Target, holo-ACP synthase from Buchnera aphidicola: MCIFGIGIDIVEIKRIRKIAFRLGDKLALRILSEAEQKEFLFQKNKISFLAKYFSIKEAASKALGMGIQKKISFKNFQIEKDSLGKPKLNLFKEAKKIALLNKIKFIHVSFTDEKSYVSAIVIMEK

Starting nanobody, numbered sequentially along its chain: QVQLQESGGGLVQAGGSLRLSCAASGNTSGVLFMGWYRQAPGKEREFVAAIDYRGITGYADSVKGRFTISRDNAKNTVYLQMNSLKPEDTAVYYCASLLLRYWGQGTQVTVSS

Backbone model:
Amino acid sequence: MCIFGIGIDIVEIKRIRKIAFRLGDKLALRILSEAEQKEFLFQKNKISFLAKYFSIKEAASKALGMGIQKKISFKNFQIEKDSLGKPKLNLFKEAKKIALLNKIKFIHVSFTDEKSYVSAIVIMEK
Amino acid sequence: QVQLQESGGGLVQAGGSLRLSCAASGNTSGVLFMGWYRQAPGKEREFVAAIDYRGITGYADSVKGRFTISRDNAKNTVYLQMNSLKPEDTAVYYCASLLLRYWGQGTQVTVSS
Repeated sequence: MCIFGIGIDIVEIKRIRKIAFRLGDKLALRILSEAEQKEFLFQKNKISFLAKYFSIKEAASKALGMGIQKKISFKNFQIEKDSLGKPKLNLFKEAKKIALLNKIKFIHVSFTDEKSYVSAIVIMEK
Repeated sequence: QVQLQESGGGLVQAGGSLRLSCAASGNTSGVLFMGWYRQAPGKEREFVAAIDYRGITGYADSVKGRFTISRDNAKNTVYLQMNSLKPEDTAVYYCASLLLRYWGQGTQVTVSS
């Protein structure tokens, strides 16, 4: 057992709000999977929700050694919650291929938020 | 630029029904997630229902089973069918994009006992 990679990201919620004001609903399509878009419908604070998912997915892409770019987009990642509300991360497309090639077996996700910021960490183990 | 126009509000007795409409005009290609919110006098605005571009819906617990949101893509119109209305449903109802970039002016719904 060893750590393949660690990713951390911090995002200012105000920055997400500014982007959402300019892009409208297209920002949600860019960050969220189809399943996550259903969850989004129920969120009281939609900007905070987007900031959280943005931060987790940025951290995940960094844990893979890539960062968000043309080959690794937000759509490579889907966040789900277990029965305790703990986030779990599923990988798709190129991110899944990289994880399989490197025999990644466990992915751990945690985040924290304040009124102004969201921070997330992702740890991937072989 | 998107304009949202609500219609269909009014006065109805408890137990009755109303259907609200929200017509979107302008550059609607970026309006993918629409919702209804309401604000009663002296209270904060609250979420009522939402629908996305695929027809997936969501409802606040207080209206689930009584209200139905739907859309007509050809008319760029979203509807809120309100059945079994109660006095506590009295509010101004607003149509909005879910990221709150575009709002309608609101339509009054008053439910008398």

All structures here are computed, and the binding changes estimated from them have not been tested in the laboratory.

## Step 1: Positions 30 and 52

What happens when the starting nanobody receives G30K in CDR1 and D52L in CDR2?

The pair is expected to enhance affinity, and this design becomes the current lead. Gly30 and Asp52 hardly reach the target. Lys30 hydrogen-bonds to the backbone of target Phe21, rests against Gly24 and forms a main-chain hydrogen bond with Asp25. Leu52 packs against target Gln37 and Leu41, a patch that plausibly suits a nonpolar side chain better than a charged one. Either edit could account for the gain.

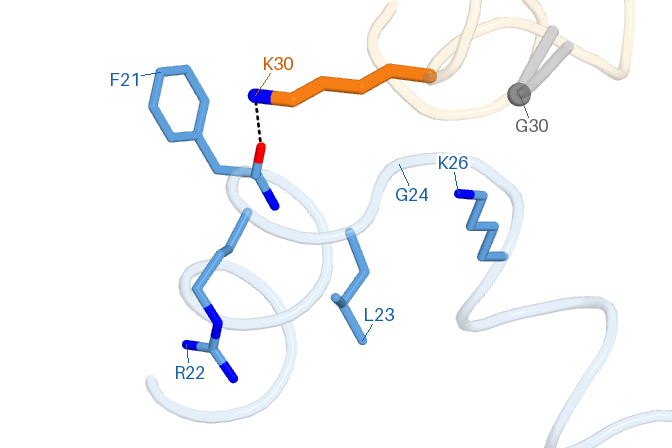
G30K is shown with the old residue in gray, the new one in orange, and target Phe21, Arg22, Leu23, Gly24 and Lys26 in blue. Dashes in these pictures mark polar contacts in a single prediction; only those that persist from model to model count as bonds in the text.

## Step 2: Position 99

How does L99M in CDR3 fare?

It is expected to reduce affinity and is dropped. Leu99 sits among target Ala20, Asp25, Phe40, Lys46, Ile47 and Leu50, whereas methionine keeps only Phe40 and Leu50. Both side chains are hydrophobic, so branched leucine may simply match this pocket better than the longer, more flexible methionine.

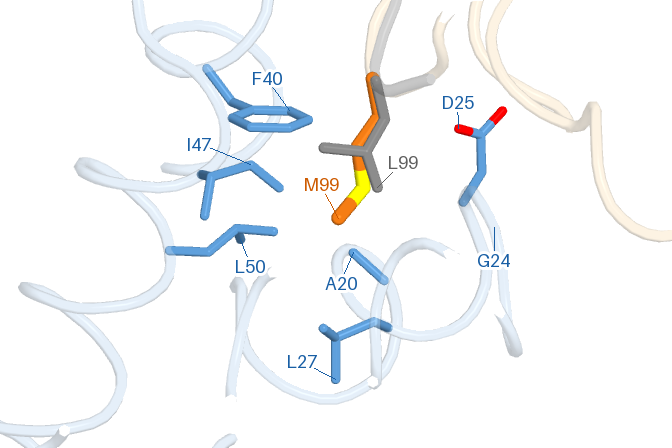
L99M appears among target residues including Ala20, Phe40, Ile47 and Leu50.

## Step 3: Positions 50 and 54

What do A50G and R54T, both in CDR2, do together?

Predicted affinity stays about the same, and neither edit is kept. Binder position 50 only grazes target Leu41 with either residue. Arg54 brushes target Glu34, while Thr54 brushes Gln37. With such marginal contacts, there is probably little to lose.

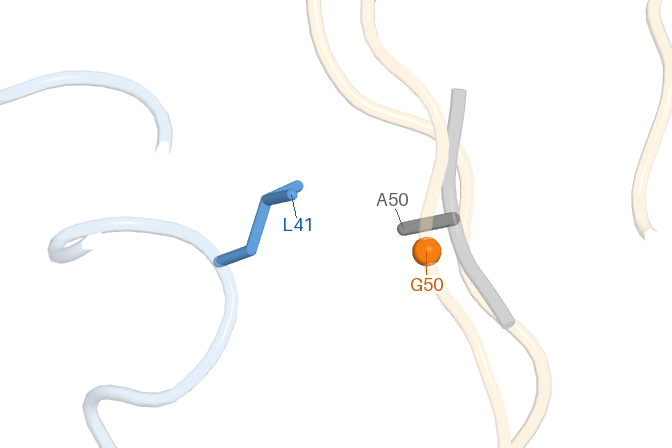
A50G is drawn beside target Leu41.

## Step 4: Positions 58 and 99

What follows from combining G58W with L99R?

A large reduction in affinity is expected, so the current lead stands. Gly58 lies at the edge of target Leu41 and Phe42, and Leu99 fills the mostly nonpolar pocket around target Phe40. The variant cannot be placed reliably, leaving its contacts unknown. A charge in that pocket or a bulky ring at position 58 could each be responsible.

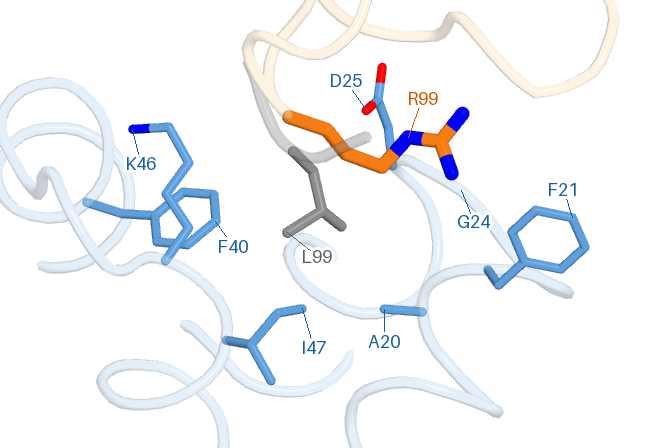
L99R is shown with target residues including Ala20, Asp25, Phe40 and Ile47.

## Step 5: Position 32

What is the effect of L32A in CDR1?

This edit is expected to enhance affinity and joins the current lead. Ala32 preserves leucine's backbone hydrogen bond and packing with target Asp25, and adds contact with Leu29. Nearby, binder Ser29 gains a backbone hydrogen bond to target Lys26, while binder Phe33 trades target Ala28 and Leu29 for Leu41. The smaller side chain may let the whole loop settle more comfortably.

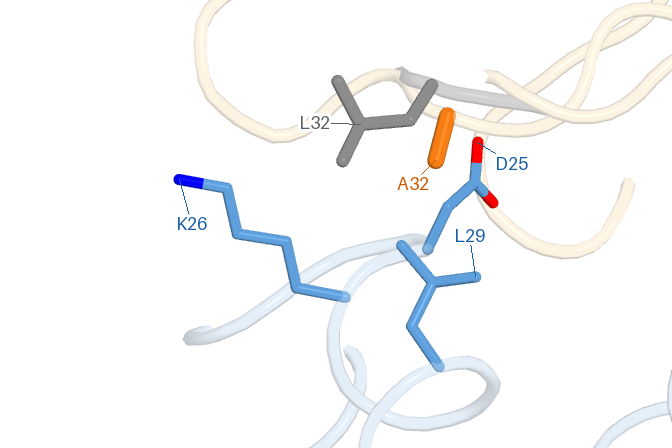
L32A appears with target Asp25, Lys26 and Leu29.

## Step 6: Positions 31 and 101

How does the design respond to V31I in CDR1 and R101A in CDR3?

Enhanced affinity is expected, and both edits are carried forward. Binder position 31 scarcely meets target Asp25 before or after. Ala101 gives up the packing of Arg101 against target Phe21, and binder Leu52 loses target Leu41. These contacts do not explain the gain, and neither edit can be credited alone.

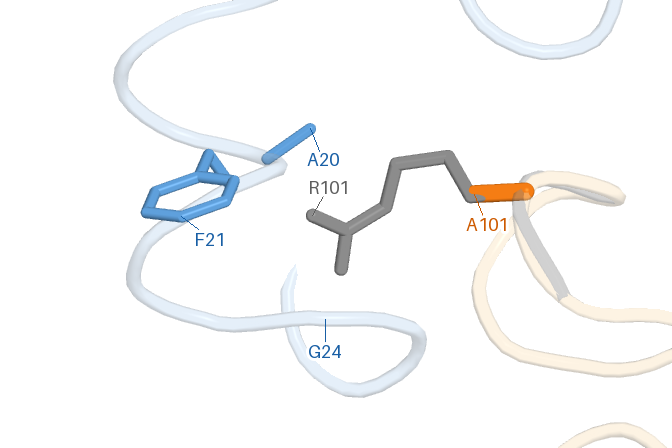
R101A is shown near target Ala20, Phe21 and Gly24.

## Step 7: Positions 54 and 99

What happens when R54N accompanies L99M?

Affinity is expected to remain essentially unchanged, so the current lead stays. Arg54 has no stable partner, whereas Asn54 hydrogen-bonds to target Gln37. Met99 retains most of leucine's pocket contacts and its backbone hydrogen bond to target Asp25. The edits could both be neutral here, or their effects could cancel.

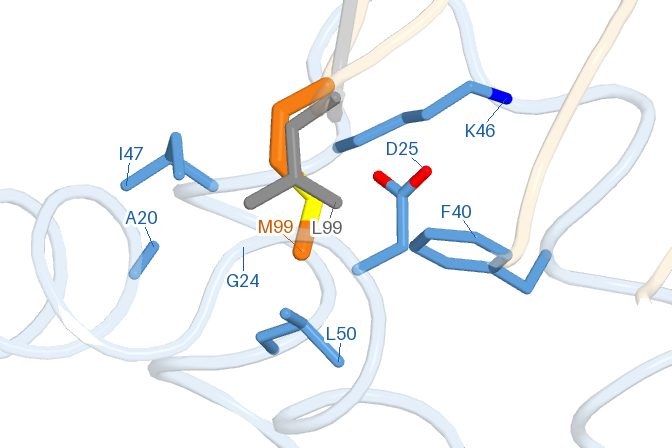
L99M is drawn with target residues including Asp25, Phe40, Lys46 and Ile47.

## Step 8: Position 99

What does L99M do by itself in the current lead?

It is expected to reduce affinity sharply and is set aside. Met99 keeps the backbone bond to target Asp25 but loses Lys46 and Ile47, and binder Lys30 loses its bond to target Phe21. This variant differs from that of step 7 only at position 54, suggesting that Asn54 offsets a cost of methionine there.

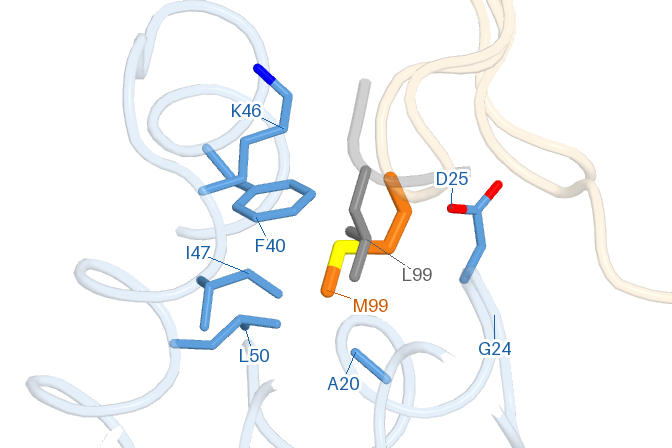
L99M appears alongside target residues including Ala20, Gly24, Phe40 and Leu50.

## Step 9: Positions 50 and 99

How does A50G paired with L99M turn out?

The combination is expected to reduce affinity greatly, and neither edit is retained. Ala50 now packs against target Leu41, which glycine hardly reaches. Met99 lacks leucine's contacts with target Ala20, Gly24, Lys46 and Ile47. Since L99M alone is already costly, glycine's share is unclear.

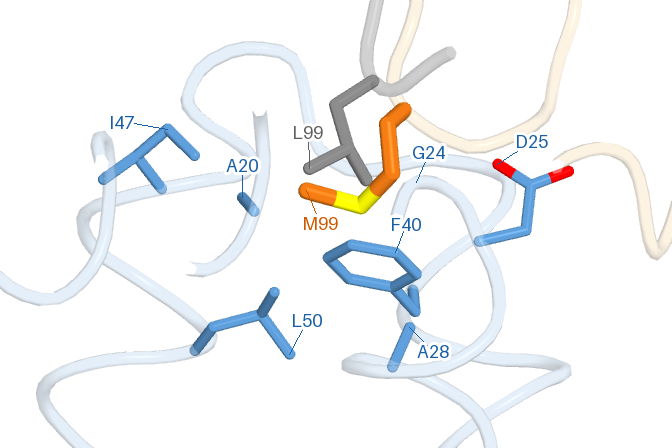
L99M is shown amid target residues including Asp25, Ala28, Phe40 and Leu50.

## Step 10: Position 100

What comes of L100S in CDR3?

A steep drop in affinity is predicted, so Leu100 stays. Leucine lies against target Lys46, whose long hydrocarbon stem can offer a nonpolar surface. Serine loses this contact and only skims target Gly24 and Asp25. Binder Phe33 also parts from target Lys46, so Leu100 may help position more than its own loop.

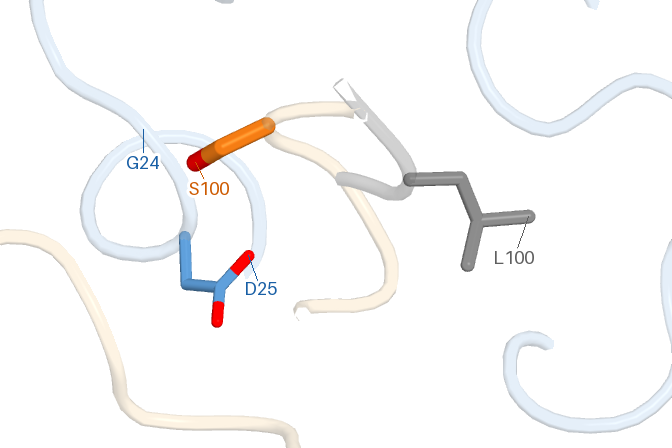
L100S is shown near target Gly24 and Asp25, with the old binder laid onto the new pose.

## Step 11: Positions 30 and 98

What if K30Y and L98I are made together?

They are expected to reduce affinity substantially and are discarded. Tyr30 packs along target Arg22, Leu23 and Gly24 but lacks lysine's hydrogen bonds to the backbone of Phe21 and Arg22. Ile98 meets target Lys46, giving up leucine's contact with Gly24 and its backbone bond to Asp25. Both sites lose hydrogen bonds, so either may contribute.

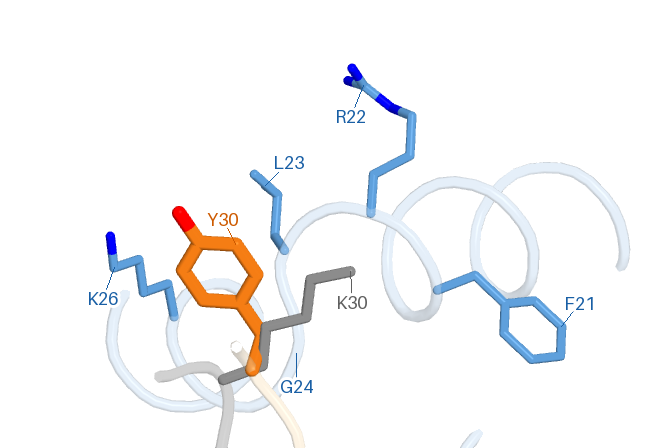
K30Y appears beside target Phe21, Arg22, Leu23, Gly24 and Lys26.

## Step 12: Positions 53 and 100

Where does Y53R in CDR2, together with L100S, take the design?

Affinity is expected to fall markedly, leaving the current lead in place. Tyr53 only grazes target Leu29, and Arg53 finds no lasting partner. Ser100 again loses the packing against target Lys46. Step 10 suggests that L100S could be enough to cause the decline, so little can be concluded about Y53R.

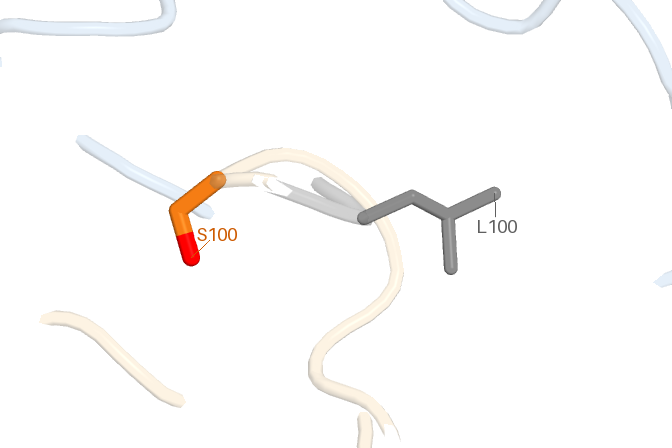
L100S is shown with the old binder laid onto the new pose and no target residue close enough to draw.

## Step 13: Positions 30 and 56

What is the result of K30G with I56F in CDR2?

This pair is expected to reduce affinity strongly and is not adopted. Gly30 keeps the main-chain bond to target Asp25 but loses lysine's contacts with Phe21, Arg22 and Leu23. Ile56 nestles against target Glu34, Gln37 and Lys38, while Phe56 makes no steady contact, perhaps because its ring fits that helical surface poorly. The two losses cannot be separated.

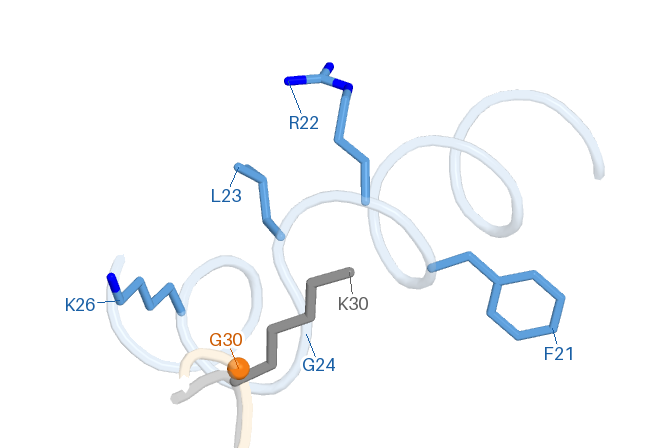
K30G is drawn with target Phe21, Arg22, Leu23, Gly24 and Lys26.

## Step 14: Position 56

How does I56S fare alone?

Much lower affinity is expected, so Ile56 remains. Serine hydrogen-bonds to target Glu34 but surrenders the packing across Glu34, Gln37 and Lys38. Even a new salt bridge between binder Glu44 and target Lys44 does not compensate. Although this patch is polar, the hydrocarbon portions of its side chains seem to favor an aliphatic partner.

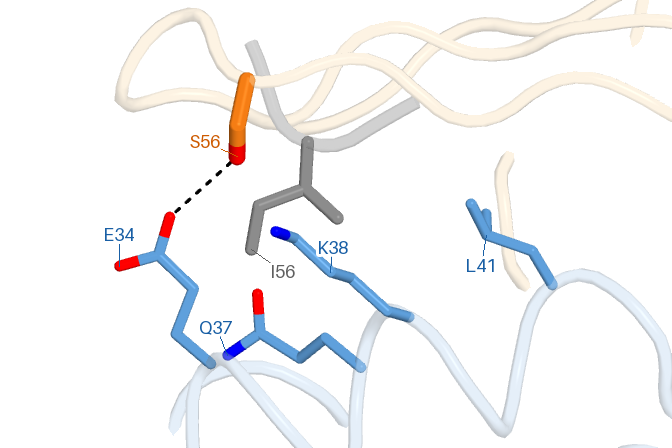
I56S appears with target Glu34, Gln37, Lys38 and Leu41.

## Step 15: Positions 30 and 32

What happens when K30G and A32L restore two starting residues?

The reversal is expected to reduce affinity considerably and is rejected. Both positions keep their backbone bonds to target Asp25. However, Gly30 loses target Phe21, Arg22 and Leu23, Leu32 loses target Leu29, and binder Ser29 no longer bonds to target Lys26. This agrees with step 5 and fits a useful role for Lys30 without isolating it.

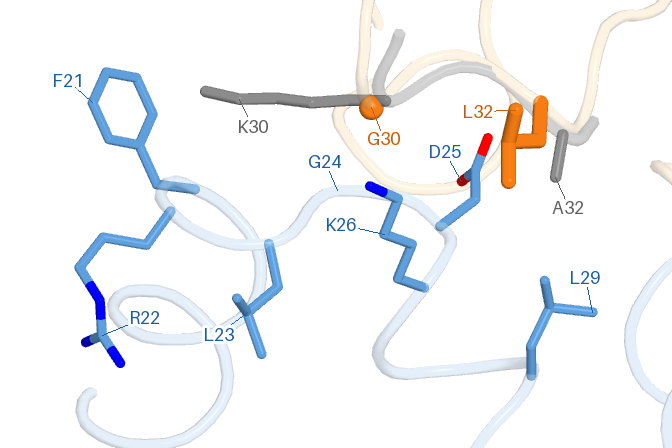
K30G and A32L are shown with target residues including Phe21, Arg22, Asp25 and Leu29.

## Step 16: Position 59

What does Y59P do at the end of CDR2?

It is expected to reduce affinity severely, and the current lead is kept. Tyr59 has only a glancing contact with target Phe42, and the proline variant yields no dependable binding arrangement. Proline restricts the backbone and lacks an amide hydrogen, so it may disturb the strand supporting CDR2.

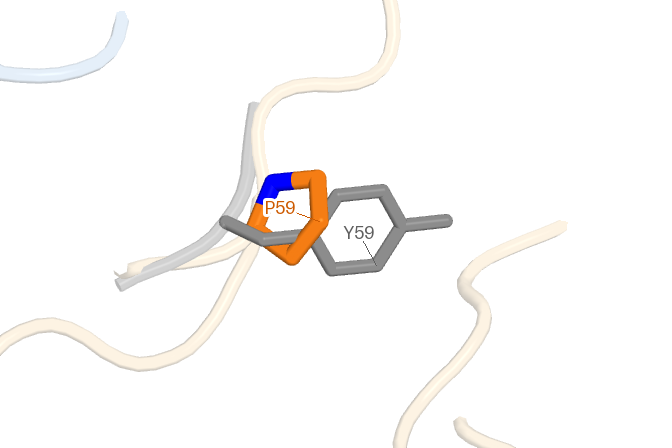
Y59P is shown with the variant laid onto the earlier design's pose and no target residue near enough to draw.

## The final design

The best design overall is the one from step 6, carrying G30K, V31I, L32A, D52L and R101A. Together these edits are expected to enhance affinity greatly over the start, and the interface is modelled with confidence.

Final sequence: QVQLQESGGGLVQAGGSLRLSCAASGNTSKIAFMGWYRQAPGKEREFVAAILYRGITGYADSVKGRFTISRDNAKNTVYLQMNSLKPEDTAVYYCASLLLAYWGQGTQVTVSS

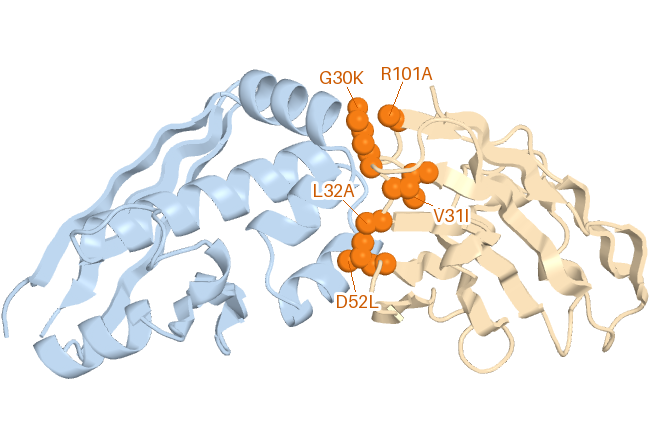
The final complex is shown with the target in pale blue, the binder in pale orange and the side chains that differ from the start as orange spheres.

## What this target wants from a binder

The predictions favor a binder that surrounds target Asp25 with hydrogen bonds, supplied here by Ser97 and the backbones of binder residues 30, 32, 33, 98 and 99. In CDR1, a small alanine is preferred to leucine at position 32. Lysine at 30 appears useful for reaching the backbone of target Phe21 and Arg22, though it is never edited alone.

Around this polar center, the models favor well-fitted nonpolar side chains. Binder Leu99 fills the pocket formed by target Ala20, Phe40, Ile47 and Leu50, binder Leu100 covers target Lys46, and binder Ile56 spans target Glu34, Gln37 and Lys38. Binder Phe33, Ala50 and Leu52 add packing across target Leu29, Gln37, Phe40 and Leu41, although their individual worth is less certain.

The predictions argue against serine at binder positions 56 or 100, proline at 59 and, in most settings, methionine at 99. Arginine at 99, tryptophan at 58, phenylalanine at 56, isoleucine at 98 and glycine or tyrosine at 30 also warrant caution, on the weaker evidence of paired edits.